# Reading a nanobody interface one mutant at a time

A tryptophan, the largest of the amino acids, sits in a loop at the binding site on this target, the hypervirulence associated protein TUDOR domain-containing protein from leotiomyceta. The binder is a nanobody. All structures and binding effects here come from computation, not experiment.

Target sequence: MSASANTQSNTVVFSKEGDRPYVTPYVHKPTFRVGDPVYLLNSDGSREGPYEIASLPSAGKCTLSSGSGQPIRNGDEIGTDWVESA

Starting nanobody: QVQLVETGGGLVQTGGSLRLSCKASGRTSSILATGWFRQAPGKERDFVAKILWVGGRTTYADSVKGRFTISRDNASNMVYLLMNNLKPEDTAVYYCAAGAGPYSPFYDEEDYDYWGQGTQVTVSS

Modelled complex:
């Protein structure tokens, strides 16, 4: 009944065949892991990199480092919508 | 200076549909994302959906995924929220918000710089 509750974002997958409680199609999960190579997507459409995911402080957020370990954008948190796998 | 005006709210029965619109005007060239939030009586204002103006990537709260669709018309600076299969718990004031922060996740209220005055959606059982 309380379907609006925003619980664990990592648990449920739906198929088109039915309502089985089960595992994960609409659950938001980070698509990245620390160390993954990525490009940073700029608002003008350009790409920078490759860089690495340095941390994943929360769902939808990351930080980036260069291959030498230098923080990108001063280590600021970056929305994962602005990165893509290299 | 950016102004946002929401329209399209109203009263609808459970299972029904509404489409909200958000018109952005003013100095809109710096806007990077538009989001929708909602606030039910006595509750905090919650994220509903967002769309990036470049690339069009969308994100939805789990509670609305599969039922709501956010879209943008680049030519008119209109952003829409199509709400299908509405439920009583969707009753809230819906706010349009716009943000300009570089690389922002555009998820929390603090990520957005400009806010509309809201439009009421009421879903009756």
């Amino acid at each position: 009944m309380s379907a609006s509750a925003n619980t664990q974002s990592n648990t449920v997958v739906f198929s088109k065949e039915g309502d089985r409680p089960y595992v994960t199609p609409y659950v938001h999960k980070p698509t990245f892991r620390v160390g993954d190579p990525v490009y940073l997507l700029n608002s003008d459409g350009s790409r920078e990199g490759p860089y690495e995911i340095a941390s994943l402080p929360s769902a939808g957020k990351c930080t980036l480092s260069s291959g030498s370990g230098q923080p990108i954008r001063n280590g600021d948190e970056i929305g994962t919508d602005w990165v893509e796998s290299a | 200076q950016v102004q946002l005006v929401e329209t399209g709210g109203g009263l609808v029965q459970t299972g029904g549909s509404l489409r909200l619109s958000c018109k952005a005007s003013g100095r809109t060239s710096s806007i990077l994302a538009t989001g929708w939030f909602r606030q039910a009586p006595g509750k905090e204002r919650d994220f509903v959906a967002k769309i990036l103006w470049v690339g069009g990537r969308t994100t939805y709260a789990d509670s609305v995924k599969g039922r709501f669709t956010i879209s943008r018309d680049n030519a008119s600076n209109m952003v829409y929220l199509l709400m299908n299969n509405l439920k009583p718990e969707d009753t809230a004031v819906y706010y349009c918000a716009a943000g300009a922060g570089p690389y922002s996740p555009f998820y929390d209220e603090e990520d957005y710089d400009y806010w509309g005055q809201g439009t009421q959606v009421t879903v009756s059982s």

Numbering is sequential along each chain, with no antibody scheme. Initially, the nanobody's CDR2 loop meets the target's S43, D81 and the tryptophan, W82, while CDR3 reaches L40, N42, K61, R73, I78, G79 and W82. Every substitution is in the nanobody, and each mutant is made from, and compared with, the best design so far.

## Mutant 1

Problem: Y103 in CDR3 packs against target L40, R73, I78 and W82, hydrogen-bonds to N42 and R73, and pairs backbones with G79. What does Y103D do?

Solution: Predicted binding is weaker, and no reliable pose emerges. A short, charged aspartate probably cannot replace the ring against these largely nonpolar surfaces.

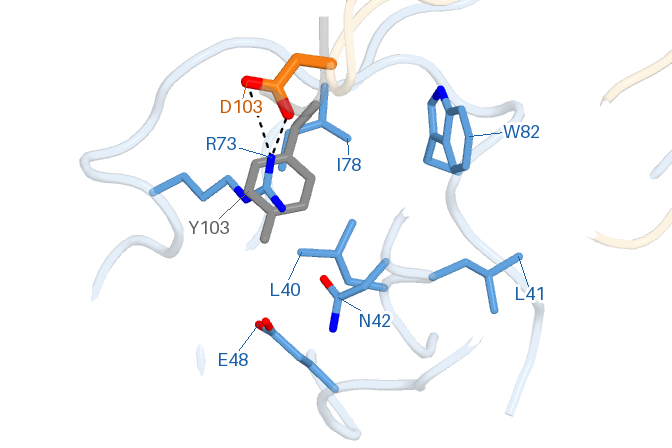
Y103D near target L40, N42, R73, I78 and W82, with the old side chain gray, the new one orange and target residues blue. These views use one predicted model apiece and draw its polar contacts as dashes; the text counts only contacts that most of the models share.

## Mutant 2

Problem: R57 in CDR2 rests on target D81 and hydrogen-bonds to its backbone. How does R57N fare with Y103V, which replaces the same tyrosine?

Solution: The pair is predicted to be deleterious and cannot be placed confidently. Both shorter side chains may fall short of their partners, though their effects cannot be separated.

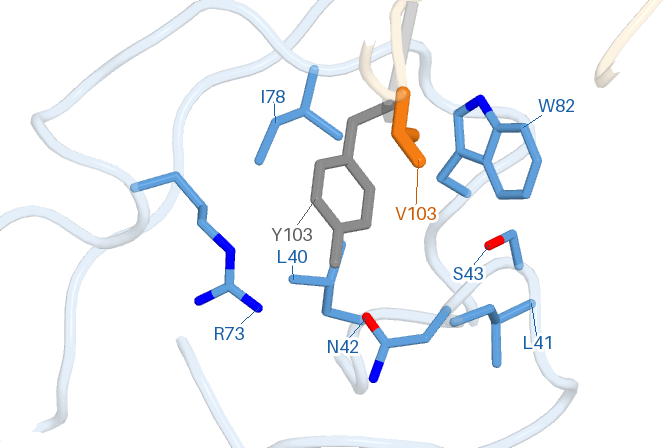
Y103V laid onto the earlier pose, near target L40, R73, I78 and W82.

## Mutant 3

Problem: F106 in CDR3 only grazes target W82. What happens when F106L accompanies Y103T?

Solution: Predicted binding weakens, again without a trustworthy pose. Losing the tyrosine ring is a plausible cause, but F106L may contribute. The starting design remains the best so far.

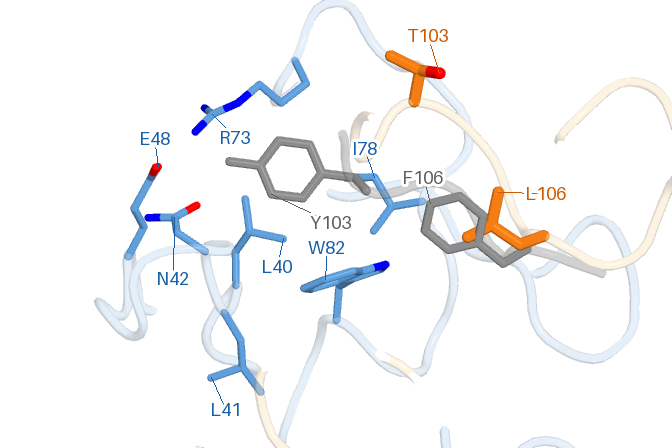
Y103T and F106L laid onto the earlier pose, near target L40, R73, I78 and W82.

## Mutant 4

Problem: G55 in CDR2 has no steady contact with the target. What does G55I do?

Solution: Predicted binding is much stronger, and G55I is carried forward. In a shifted pose, I55 packs against target L41 and W82, and the nanobody's V54 gains contact with target D44. Added nonpolar contact may help, as may replacing a flexible glycine.

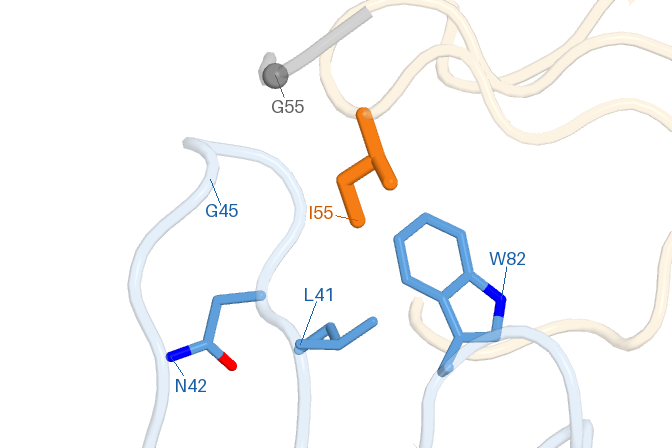
G55I near target L41, N42, G45 and W82.

## Mutant 5

Problem: L52 in CDR2 lies against target D81 and W82, I55 against L41 and W82, and Y103 keeps its original partners. How do L52V, I55W and Y103H fare together?

Solution: They are predicted to be strongly deleterious, leaving no dependable pose. All three alter contacts with W82, which may disrupt the fit, but none can be singled out.

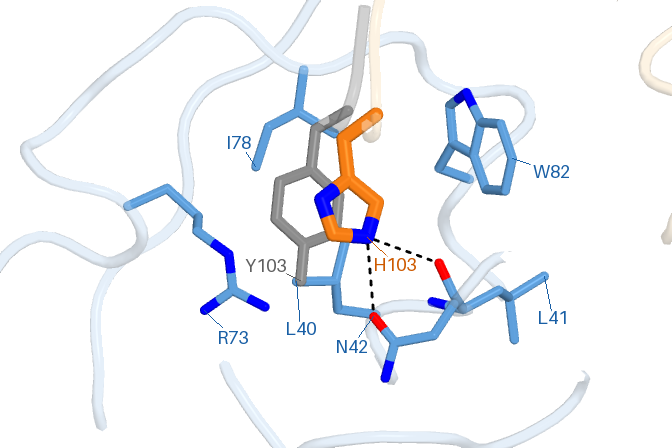
Y103H near target L40, N42, R73, I78 and W82.

## Mutant 6

Problem: G101 in CDR3 makes no lasting target contact. What is the effect of G101A?

Solution: It is predicted to be neutral and is not kept. The pose shifts, but the added methyl group finds no steady partner.

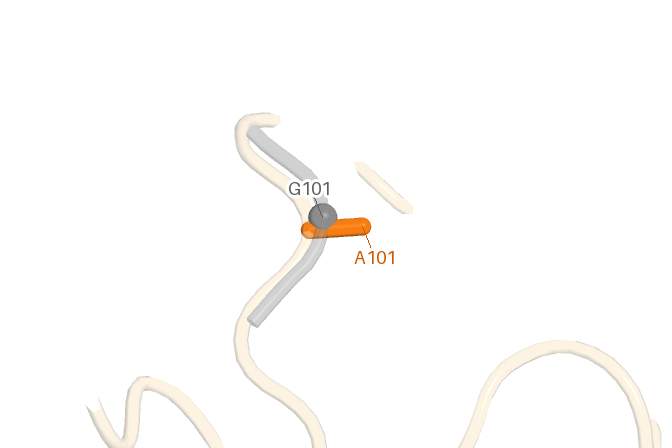
G101A, with no target residue close enough to draw.

## Mutant 7

Problem: S104 in CDR3 forms a backbone hydrogen bond with target W82. What follows from S104D?

Solution: Predicted binding is weaker. That bond survives, but the pose moves and Y103 loses its hydrogen bond to target R73. The negative charge may unsettle the loop.

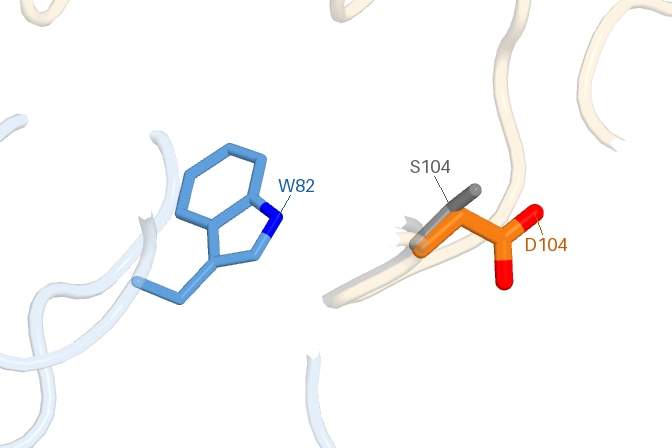
S104D beside target W82, with the old binder laid onto the new pose.

## Mutant 8

Problem: In the best design so far, F106 packs against target W82. What does F106S do?

Solution: Predicted binding becomes much weaker. Serine makes no steady contact, and as the pose shifts, the nanobody's T59 loses its hydrogen bond to target D81 while Y107 settles against target G60. The phenyl ring probably helps seat the nanobody on W82.

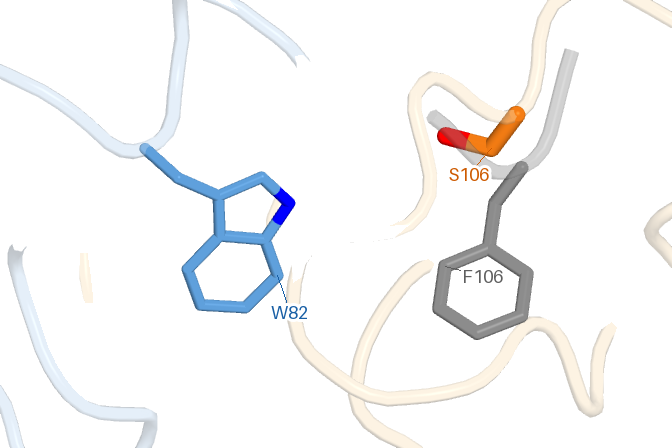
F106S beside target W82.

## Mutant 9

Problem: L32 in CDR1 touches target S43. W53 in CDR2 and D108 in CDR3 have no steady contact, although D108 originally formed a salt bridge with target K61. How do L32V, W53L and D108E fare?

Solution: The trio is predicted to be beneficial, and all three are kept. The pose shifts, V32 packs against both S43 and W82, and L53 and E108 stay unengaged. The added W82 contact could explain the gain, but no substitution is tested alone.

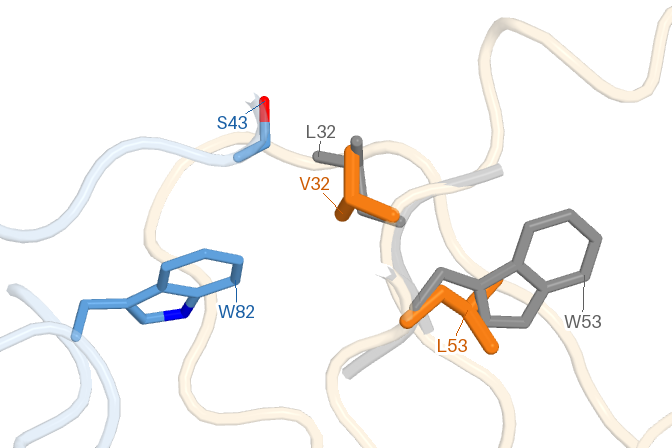
L32V and W53L, with target S43 and W82.

## Mutant 10

Problem: V32 now rests against target S43 and W82. What does V32D do?

Solution: Predicted binding is far weaker. Aspartate hydrogen-bonds to S43 and still touches W82, but the pose changes and F106 loses its packing on W82. That indirect loss may outweigh the new bond.

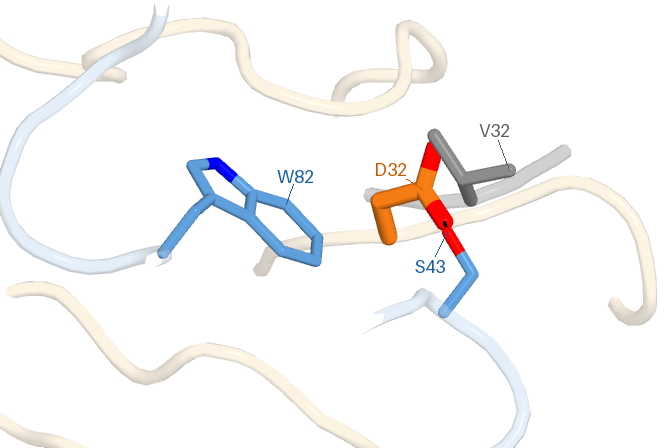
V32D near target S43 and W82.

## Mutant 11

Problem: L52 contacts target D81 and W82, and S104 has its backbone bond to W82. What results from L52S with S104T?

Solution: The combination is predicted to be strongly deleterious, with no credible pose. Serine may leave a gap, or branched threonine may strain CDR3; the two are not distinguished.

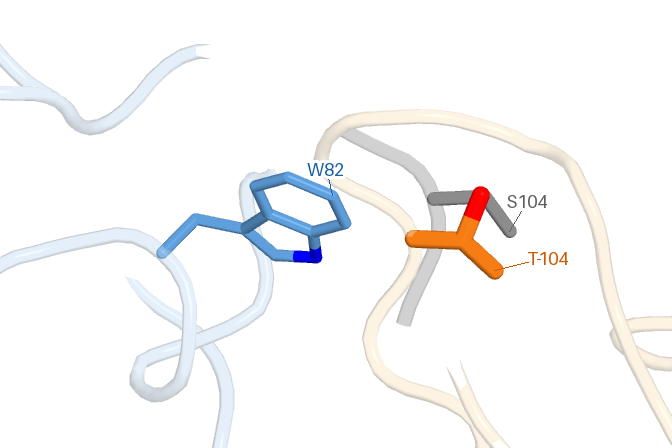
S104T beside target W82.

## Mutant 12

Problem: I55 packs against target L41 and W82, while S104 bonds to W82 through the backbone. How do I55P and S104A fare?

Solution: Predicted binding is about unchanged, and neither is kept. In a shifted pose, A104 retains the backbone bond, P55 merely brushes L41, and V54 leaves target D44. Isoleucine's packing thus looks dispensable here, perhaps because proline stiffens the loop or alanine compensates.

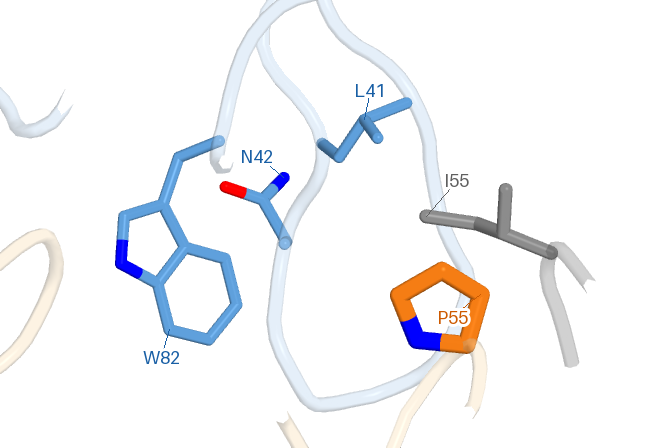
I55P near target L41, N42 and W82.

## Mutant 13

Problem: V32 touches target S43 and W82, whereas A100 and G101 in CDR3 lack steady contacts. What happens when V32D comes with A100T and G101A?

Solution: The set is predicted to be neutral and is not adopted. The pose shifts, D32 touches W82 without bonding to S43, and T100 and A101 remain unengaged. The CDR3 substitutions apparently offset the cost of V32D, though their contacts do not show how.

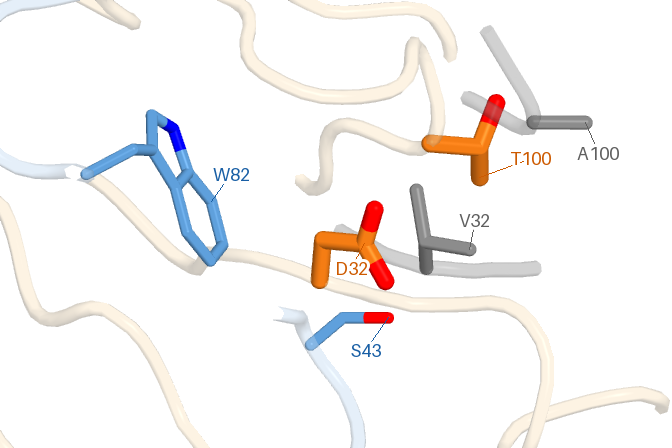
V32D and A100T, with target S43 and W82.

## Mutant 14

Problem: F106 still lies against target W82. What is the effect of F106G?

Solution: Much weaker binding is predicted. Glycine only skims target K61, and in the altered pose the nanobody's K50 packs against target D81 and Y107 against G60. As with serine, new contacts elsewhere apparently cannot replace the ring.

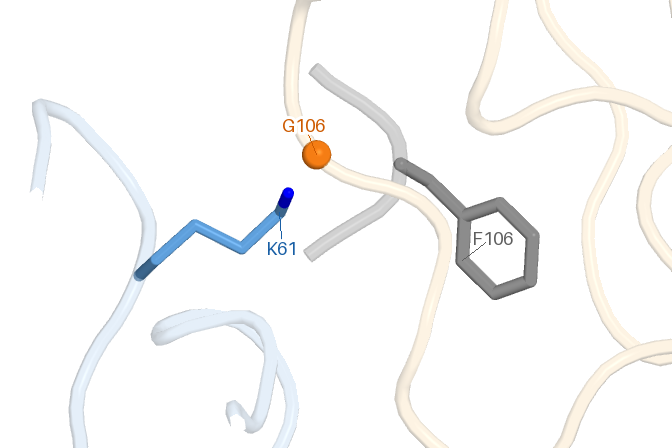
F106G near target K61, with the old binder laid onto the new pose.

## Mutant 15

Problem: G101 still lacks a steady partner. What does G101A do now that the design carries V32, L53 and E108?

Solution: It is again predicted to be neutral and is left out. The pose moves, but alanine remains uninvolved with the target.

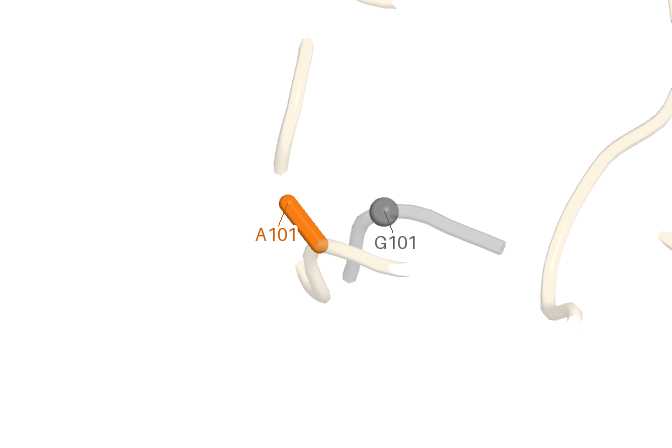
G101A, with no target residue within drawing range.

## Mutant 16

Problem: A100 has no stable contact with the target. How does A100T fare alone?

Solution: Predicted binding stays about the same, so alanine remains. Despite a shift in pose, threonine gains no steady contact, which probably explains the tolerance.

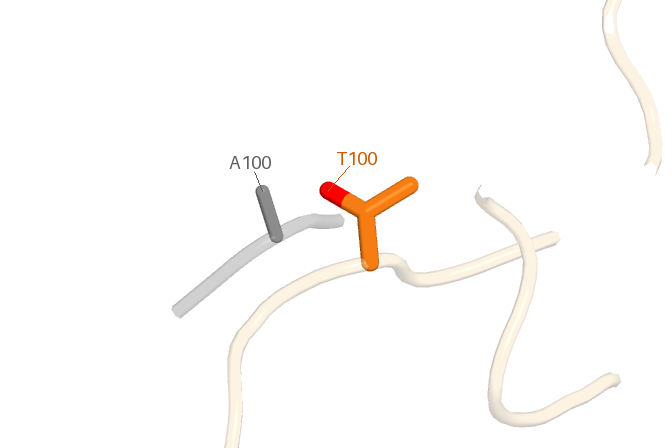
A100T, with no target residue near enough to show.

## Mutant 17

Problem: S104 holds its backbone bond to target W82, and Y107 in CDR3 lightly touches target G60. What do S104Q and Y107V do?

Solution: Predicted binding is stronger, and both are kept. The pose shifts, Q104 preserves the backbone bond, and V107 has no steady contact. The contacts explain neither the gain nor which substitution supplies it.

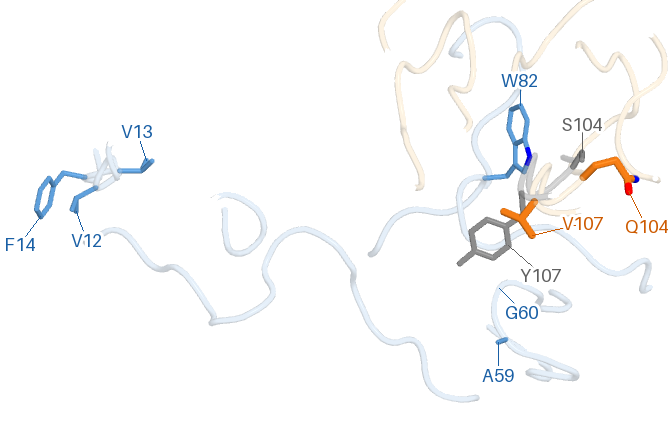
Y107V and S104Q, with target V12, V13, F14, A59, G60 and W82.

## What this target wants

Mutant 17 is the best design overall, carrying L32V, W53L, G55I, S104Q, Y107V and D108E. Its predicted binding is much stronger than the starting design's, and the modelled interface is moderately confident.

Final nanobody: QVQLVETGGGLVQTGGSLRLSCKASGRTSSIVATGWFRQAPGKERDFVAKILLVIGRTTYADSVKGRFTISRDNASNMVYLLMNNLKPEDTAVYYCAAGAGPYQPFVEEEDYDYWGQGTQVTVSS

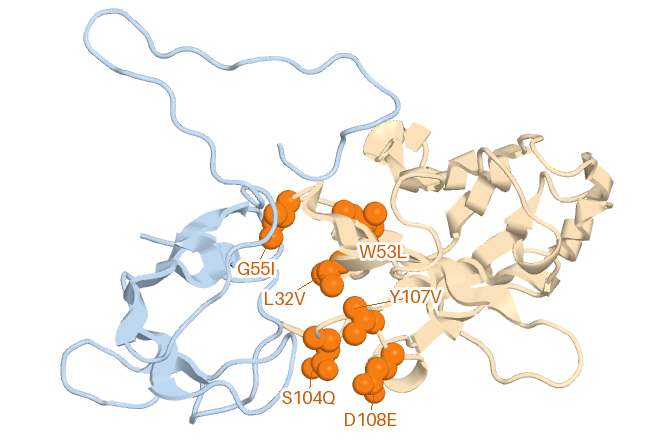
The whole final complex, with the target pale blue, the binder pale orange and side chains that differ from the start as orange spheres.

The predictions favor surrounding target W82 with nonpolar and aromatic side chains: the nanobody's V32, L52, I55, Y103 and F106. Tyrosine at 103 combines packing with hydrogen bonds to target N42 and R73, and every mutant replacing it fares worse. Position 106 favors phenylalanine over serine or glycine. Position 55 favors isoleucine over glycine, although proline is tolerated alongside S104A. Position 104 bonds through its backbone, and glutamine suits it in combination with V107.

Target D81 is held by polar partners, through a salt bridge from the nanobody's K50 and hydrogen bonds from R57 and T59. These are never varied alone, so their individual worth is unknown.

The predictions argue against small side chains at 103 and 106, aspartate at 104, and aspartate at 32 as a lone substitution. Shrinking L52 also looks risky, though it is tried only in combinations. Positions 100 and 101 accept the modest changes tested, with no predicted gain.